Interviewer: What surface does this antibody Fv cover?

Designer: Mainly a strand, a helix and the tail near the C-terminal end of the target, dinitrogenase iron-molybdenum cofactor biosynthesis protein. Every structure and binding outcome here is computed, with no experiment behind it.

Interviewer: The target sequence is: MKIAFATEENKGIESMLAYHFGRCPYYVFVDVRGTEVKSTETKENPFFNSHEPGVAPKFIANEKAEIIIAGGMGPRAIEWFKNLGVKAITTRPRKIKDILQDYFDGNL

The starting design, numbered sequentially along each chain, is: VH: EVQLVQSGAEVKKPGSSVKVSCKASGYNIKSYSLHWVRQAPGQSLEWIGYIRPNLGNLDYNQKFKNRATLTVDNPTNTAYMELSSLRSEDTAFYYCVNSPFGLLYWGQGTLVTVSS VL: DIQLTQSPSTLSASVGDRVTITCRASESIRGIYNNALTWFQQKPGKAPKLLMYAASNLASGVPSRFSGSGSGTEFTLTISSLQPDDFATYYCQQYRIRPWSFGQGTKVEVK

A model of the two together, with the target as the first chain:
Amino acid sequence: MKIAFATEENKGIESMLAYHFGRCPYYVFVDVRGTEVKSTETKENPFFNSHEPGVAPKFIANEKAEIIIAGGMGPRAIEWFKNLGVKAITTRPRKIKDILQDYFDGNL
Amino acid sequence: EVQLVQSGAEVKKPGSSVKVSCKASGYNIKSYSLHWVRQAPGQSLEWIGYIRPNLGNLDYNQKFKNRATLTVDNPTNTAYMELSSLRSEDTAFYYCVNSPFGLLYWGQGTLVTVSS
Amino acid sequence: DIQLTQSPSTLSASVGDRVTITCRASESIRGIYNNALTWFQQKPGKAPKLLMYAASNLASGVPSRFSGSGSGTEFTLTISSLQPDDFATYYCQQYRIRPWSFGQGTKVEVK
Repeated sequence: MKIAFATEENKGIESMLAYHFGRCPYYVFVDVRGTEVKSTETKENPFFNSHEPGVAPKFIANEKAEIIIAGGMGPRAIEWFKNLGVKAITTRPRKIKDILQDYFDGNL
Repeated sequence: EVQLVQSGAEVKKPGSSVKVSCKASGYNIKSYSLHWVRQAPGQSLEWIGYIRPNLGNLDYNQKFKNRATLTVDNPTNTAYMELSSLRSEDTAFYYCVNSPFGLLYWGQGTLVTVSS
Repeated sequence: DIQLTQSPSTLSASVGDRVTITCRASESIRGIYNNALTWFQQKPGKAPKLLMYAASNLASGVPSRFSGSGSGTEFTLTISSLQPDDFATYYCQQYRIRPWSFGQGTKVEVK
């Protein structure tokens, strides 16, 4: 399973979660199996300055993420993710390693 | 600003049911986990269960699994906790709590009194 | 189920004192990336207020005189210099293994 995080930083799982899924400088993609992180990959957000609807959700879906986690997203973004088969989760911005722990514990 | 506003105090007879509401403002209730916790007067807290509609997650403390029902009404941005077959031991303050971790934002609490 | 035992049950202290509260878990609550322990403050007639999460992380808006430490089964909450606003009851809570559970509380009262 692949989880995408909208992040403010390029620090892998030590990165801070971004406040907005589409206005973030980076996405960190985490490949998990059960409670084990298999790999991480960071990509710069190619649509940081874009106003075109759906480009960021399509990018995340094209990366094969099954889940997108960010500090916030609007109702249009949630609808885009629903239509693309990506589960959208919002949570309070903190280091993504702490978010991963909560996910593994069933607390997210 | 995130707020959770709960329904008012209730007085119930043993054997009846109570349904406590929790209206969220400042965020979409279906997008975060919502926990229910109770506290009997002068005692510690007890976790009842949680719900997160967007993920389909729902779990109960086994103690309450057959009596508690957690639901969310997305159009009104309101969560509900229903507890059936009430006993005098169920007299407590009931809290809804929005928590991505560690029970962060609490409702003001709802006193439910169960007496004959 | 994981039981949390706090000590002391009641603590008498004066403004300016260093206060230490202990929480012991019946089994380890250590995760891969953190310890799943929360500290709350509760005043009479009020809902609990979050102080610390993941054992040692200070919650937003909480004064820096509060700190948390510990790992596995033994945890402490420390108030470095007690203030008048700090007279309250304190609870630890674990969120590692369901059902989530709370300590019995520690009442910090004026000496």

Take heavy R to V at position 52, heavy S to H at 99 and light Y to L at 33. Would this variant lose grip?

Designer: Yes, its predicted grip loosens sharply. In the starting design, heavy R52 rests against target L108, while light Y33 nestles among target I13, K97, L100 and F104. The variant has no reliable pose, so the cause is unclear.

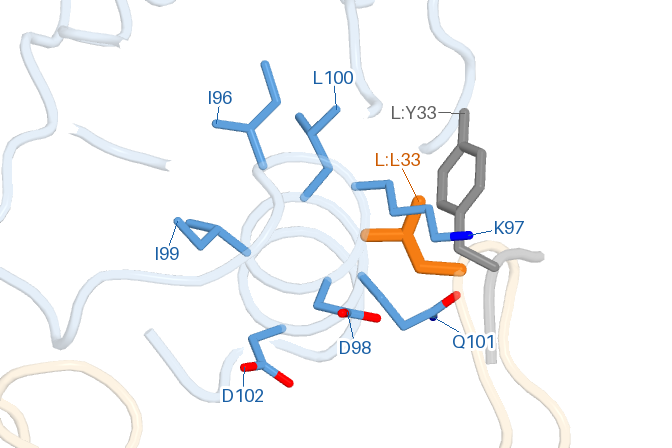
Light Y to L at position 33 is overlaid on the earlier pose, with the old side chain gray, the new orange and target residues, including K97, L100 and Q101, blue. Only one of the repeated predictions is pictured each time, with dashes for its possible hydrogen bonds; the discussion ignores those that don't recur across predictions.

Interviewer: What affinity change is expected from heavy Y to E at position 32 with light I to V at 29?

Designer: A predicted increase, making this the current lead. The tyrosine hydrogen-bonds to the target's G71 backbone; glutamate bonds to T90 instead, and neighboring heavy S31 pairs backbones with T90. Light 29 makes no lasting contact either way, so a better fit along the strand is plausible, though not isolated.

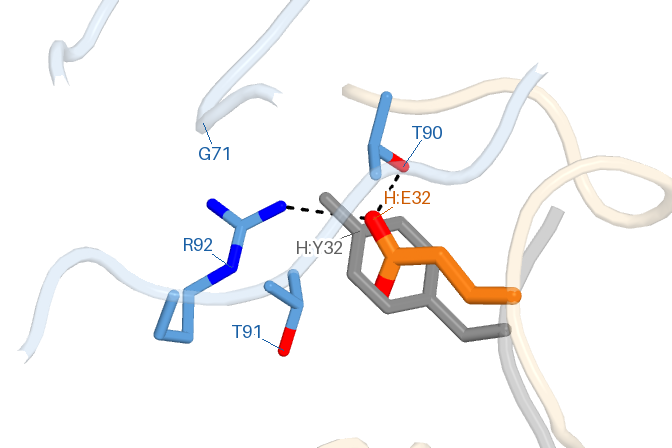
Heavy Y to E at position 32 appears with target G71, T90, T91 and R92.

Interviewer: Is heavy Y to R at position 50 with light Y to D at 33 worth pursuing?

Designer: No, it is predicted to bind far worse, with no dependable pose. Heavy Y50 bonds to the target's G106 backbone, and light Y33 covers a partly hydrophobic patch, where burying a charge is probably costly.

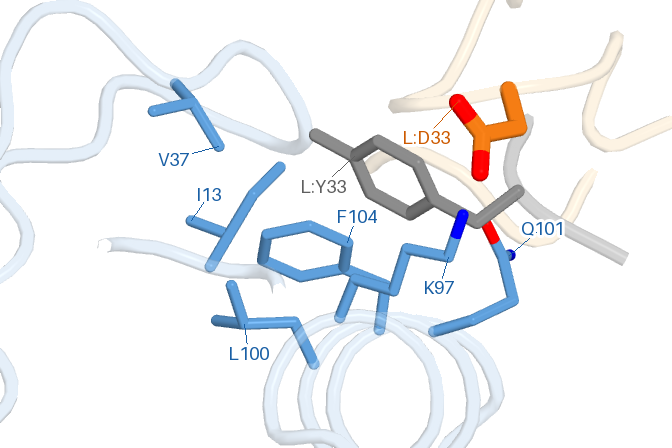
Light Y to D at position 33 appears with target I13, K97, Q101 and F104.

Interviewer: Would heavy S to E at position 31, heavy L to M at 104 and light Y to S at 33 loosen the grip?

Designer: Yes, the modelled grip loosens. The pose shifts, with heavy 31 leaving target T90 and heavy 104 leaving R92. Light S33 finds a hydrogen bond to target D98 but seems too short to reach I13 and F104.

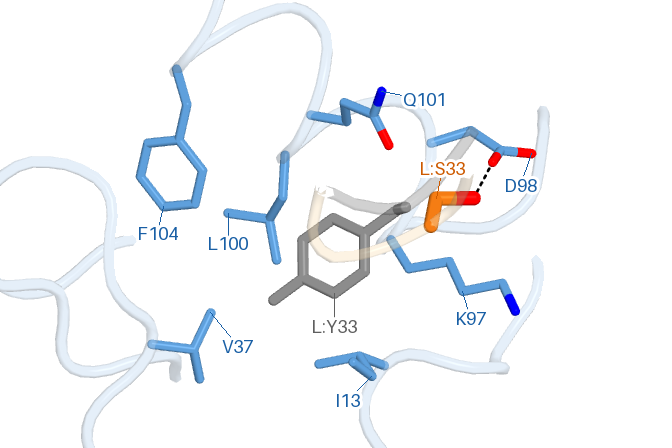
Light Y to S at position 33 appears with target I13, D98, Q101 and F104.

Interviewer: How should affinity respond to light Y to T at position 53, R to P at 98 and W to Y at 100?

Designer: With a large predicted decrease. In the current lead, light Y53 lies against target R94, while light R98 and W100 hydrogen-bond to target N107. No convincing pose emerges, perhaps because that hold on the tail is disturbed.

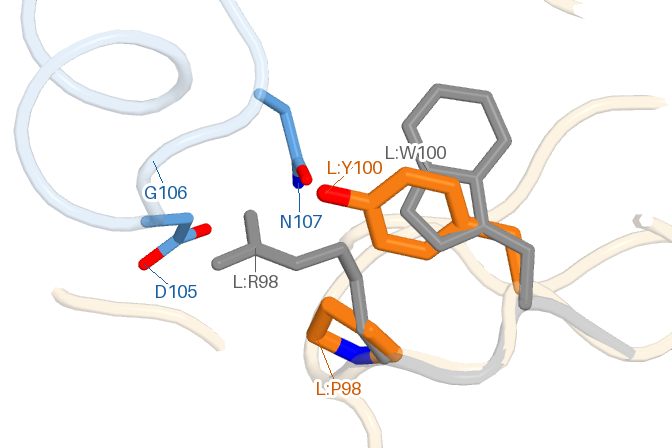
Light W to Y at position 100 and R to P at 98 are overlaid on the earlier pose beside target D105, G106 and N107.

Interviewer: Is heavy E to I at position 32, heavy R to W at 52 and light R to I at 96 a promising combination?

Designer: No, computed binding is much worse, and the pose is uncertain. These side chains cannot reproduce heavy E32's hydrogen bond to target T90 or light R96's salt bridge to target D105. Tryptophan may also crowd target L108.

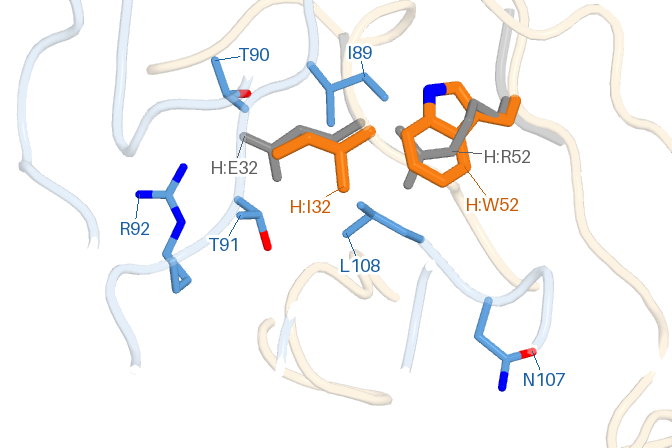
Heavy R to W at position 52 and E to I at 32 are overlaid on the earlier pose beside target I89, T90 and L108.

Interviewer: Would light N to H at position 34, Y to D at 95 and R to K at 98 cost grip?

Designer: No, the predicted grip tightens, and this becomes the current lead. Histidine keeps the hydrogen bond to target D98 and adds bonding to Q101. Aspartate adds a side-chain bond to target N107, while lysine gives up arginine's bonds to the tail. The polar gains may outweigh that loss.

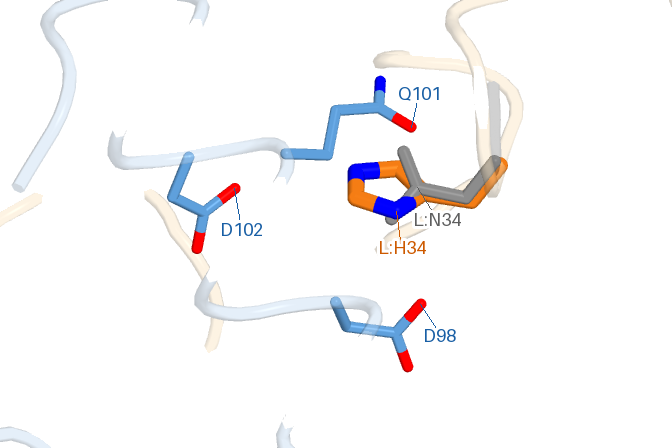
Light N to H at position 34 appears with target D98, Q101 and D102.

Interviewer: What is the expected affinity change for heavy R to M at position 52 with S to R at 99?

Designer: An increase is predicted, so both carry forward. The old residues only graze the target. Methionine now settles against its hydrophobic I89, and arginine reaches N107 and forms a salt bridge with D102, despite the nearby positive charge of target R94. Either substitution could be responsible.

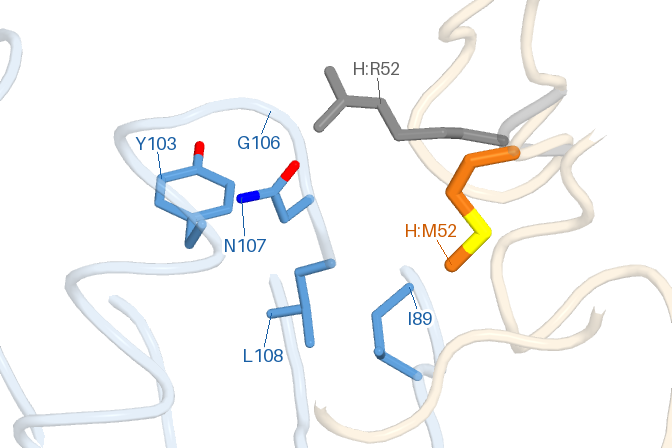
Heavy R to M at position 52 appears with target I89, Y103 and L108.

Interviewer: Is it worth pursuing heavy N to S at position 54, heavy R to S at 99 and light Y to R at 33?

Designer: No, predicted binding is far worse, without a trustworthy pose. The variant removes the side chains that bond to the target's A88 backbone, pair with its D102 and cover its I13. Their effects cannot be separated.

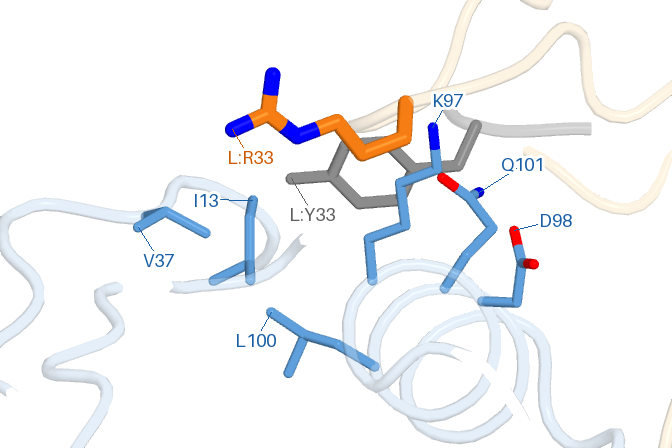
Light Y to R at position 33 appears with target I13, K97 and Q101.

Interviewer: Would the grip slip with heavy N to K at position 28, Y to I at 50 and N to A at 54?

Designer: Yes, it is expected to loosen. Heavy 28 loses touch with target I78. Isoleucine reaches target N107, but neither it nor alanine can supply the former side-chain hydrogen bonds to the target backbone at G106 and A88.

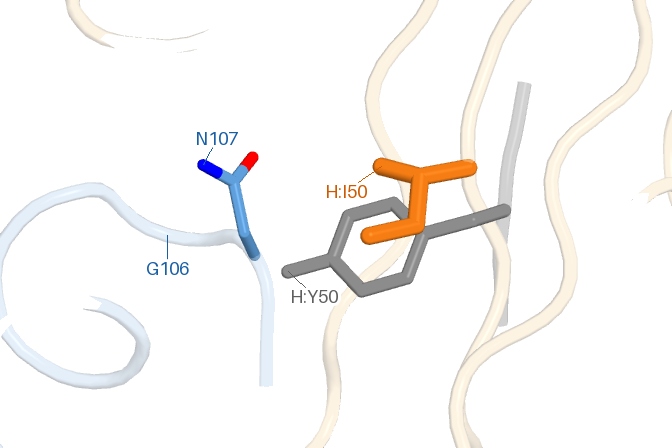
Heavy Y to I at position 50 appears with target G106 and N107.

Interviewer: What happens to affinity with heavy L to I at position 55, heavy Y to E at 105 and light D to E at 95?

Designer: A computed decrease. Isoleucine keeps target I89 but trades I67 and Y103 for K87. Heavy E105 replaces tyrosine's packing and hydrogen bond at target R92 with a salt bridge. Light E95 approaches target D102, where like charges may repel.

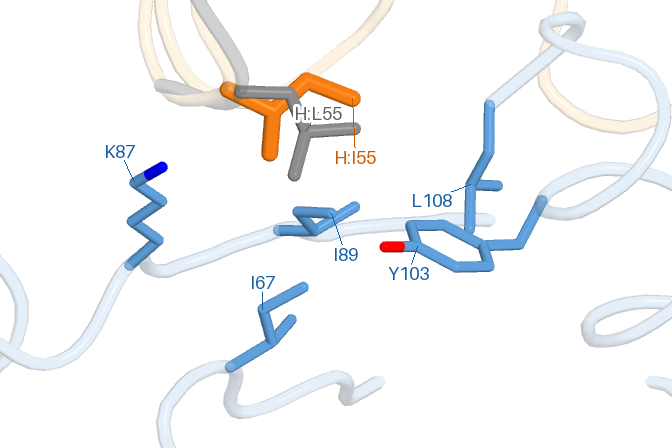
Heavy L to I at position 55 appears with target I67, K87, I89 and Y103.

Interviewer: Does heavy N to S at position 54, with F to G at 101 and L to Y at 104, merit pursuit?

Designer: Yes, it is predicted to bind better and becomes the current lead. Glycine gives up phenylalanine's packing against target R92 and R94, but its backbone bonds to D102. Heavy V2 and Y27 now meet target R92, so removing the ring may make room. Serine loses the bond to target A88, and heavy 104 has no lasting contact before or after.

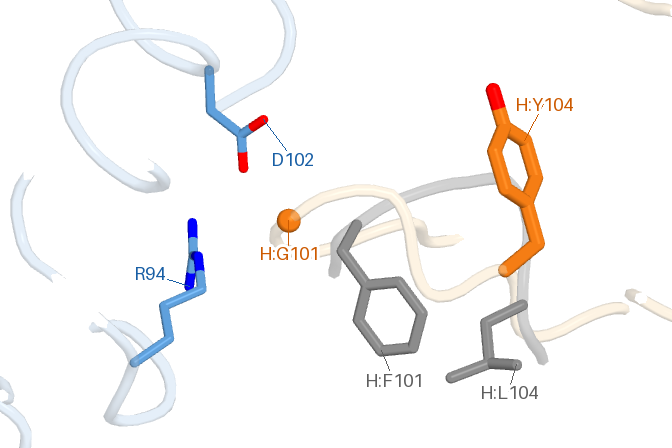
Heavy F to G at position 101 and L to Y at 104 appear with target R94 and D102, the old binder overlaid on the new pose.

Interviewer: Would heavy S to L at position 54 with G to D at 101 weaken the grip?

Designer: Yes, the modelled grip loosens greatly. Leucine gains packing against target A88 and I89, and aspartate against R94, yet heavy Y27 and E32 each lose an interaction with target R92. The added bulk may unsettle that region.

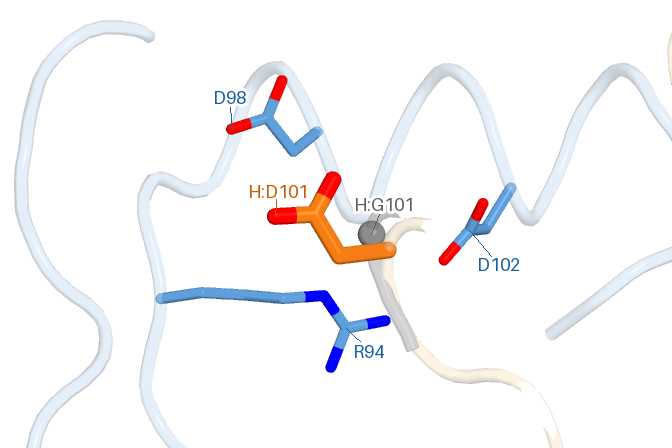
Heavy G to D at position 101 appears with target R94, D98 and D102.

Interviewer: What affinity change should follow heavy M to R at position 52 with S to N at 54?

Designer: A predicted decrease. Arginine bonds to the target backbone at T90 and L108 but lacks methionine's contact with I89, and asparagine finds no stable partner. Heavy S33 also loses its backbone pairing with target L108. Hydrophobic packing may suit this spot better.

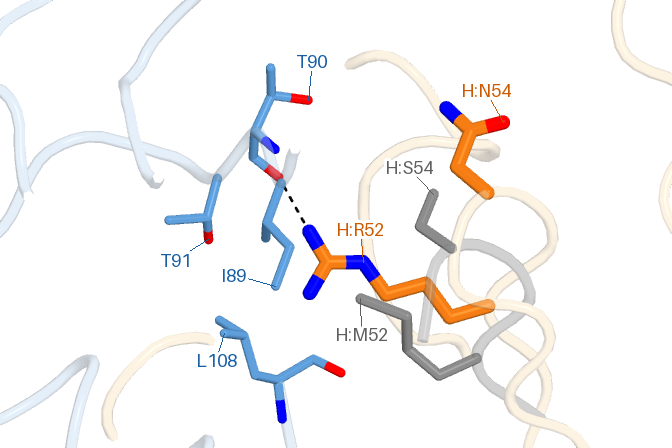
Heavy M to R at position 52 and S to N at 54 appear with target I89, T90 and L108.

Interviewer: Is heavy S to R at position 31 with G to A at 102 worth taking up?

Designer: No, computed binding is far worse. Arginine reaches target I78 but abandons serine's hydrogen bond to T90, and heavy E32 loses its bond to target T91. Heavy 102 only brushes target D102 either way. The strand may favor a small neighbor.

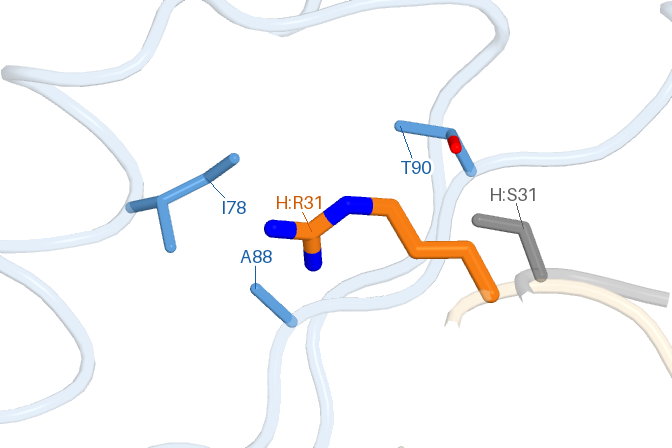
Heavy S to R at position 31 appears with target I78, A88 and T90.

Interviewer: Would a variant with heavy S to P at position 54 and light G to L at 31 lose grip?

Designer: Yes, the predicted loss is large, and no clear pose remains. Both original residues merely skim the target, so contacts don't explain it. Adding proline or replacing glycine could distort a loop.

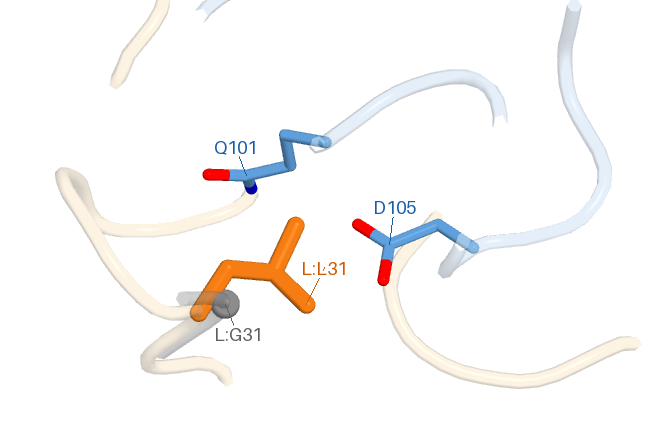
Light G to L at position 31 is overlaid on the earlier pose beside target Q101 and D105.

Interviewer: Which design comes out best overall?

Designer: The current lead, predicted to bind far better than the start, with a confidently modelled interface. It carries heavy E32, M52, S54, R99, G101 and Y104, plus light V29, H34, D95 and K98.

Its sequence is: VH: EVQLVQSGAEVKKPGSSVKVSCKASGYNIKSESLHWVRQAPGQSLEWIGYIMPSLGNLDYNQKFKNRATLTVDNPTNTAYMELSSLRSEDTAFYYCVNRPGGLYYWGQGTLVTVSS VL: DIQLTQSPSTLSASVGDRVTITCRASESVRGIYHNALTWFQQKPGKAPKLLMYAASNLASGVPSRFSGSGSGTEFTLTISSLQPDDFATYYCQQDRIKPWSFGQGTKVEVK

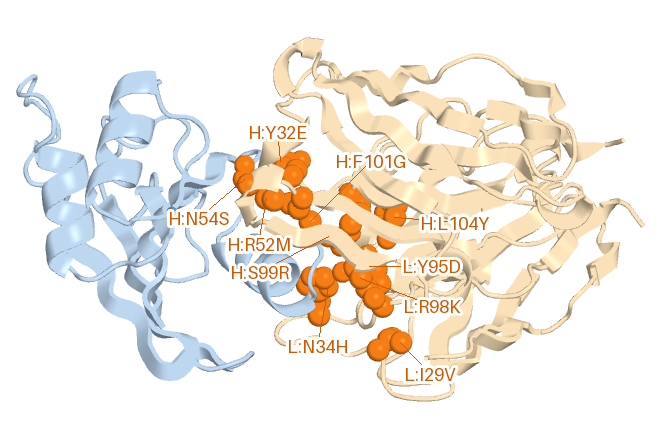
The final complex shows the target in pale blue, the binder in pale orange and side chains that differ from the start as orange spheres.

Interviewer: What does this target want from a binder?

Designer: Along its strand, the predictions favor small, polar heavy S31 at target T90, acidic heavy E32 at T91 and R92, and hydrophobic heavy M52 and L55 over I89. On its helix, they favor aromatic light Y33 against K97 and L100, hydrogen-bonding light H34 at Q101, and arginines at heavy 99 and light 96 opposite D102 and D105. Heavy G101 offers its backbone to target D102, while light D95, K98 and W100 hydrogen-bond to target N107.

Because substitutions come in groups, each preference is an inference. Still, the predictions argue against replacing light Y33, placing long charged side chains at heavy 31, adding bulk at heavy 101, or stripping polar partners from the target's tail.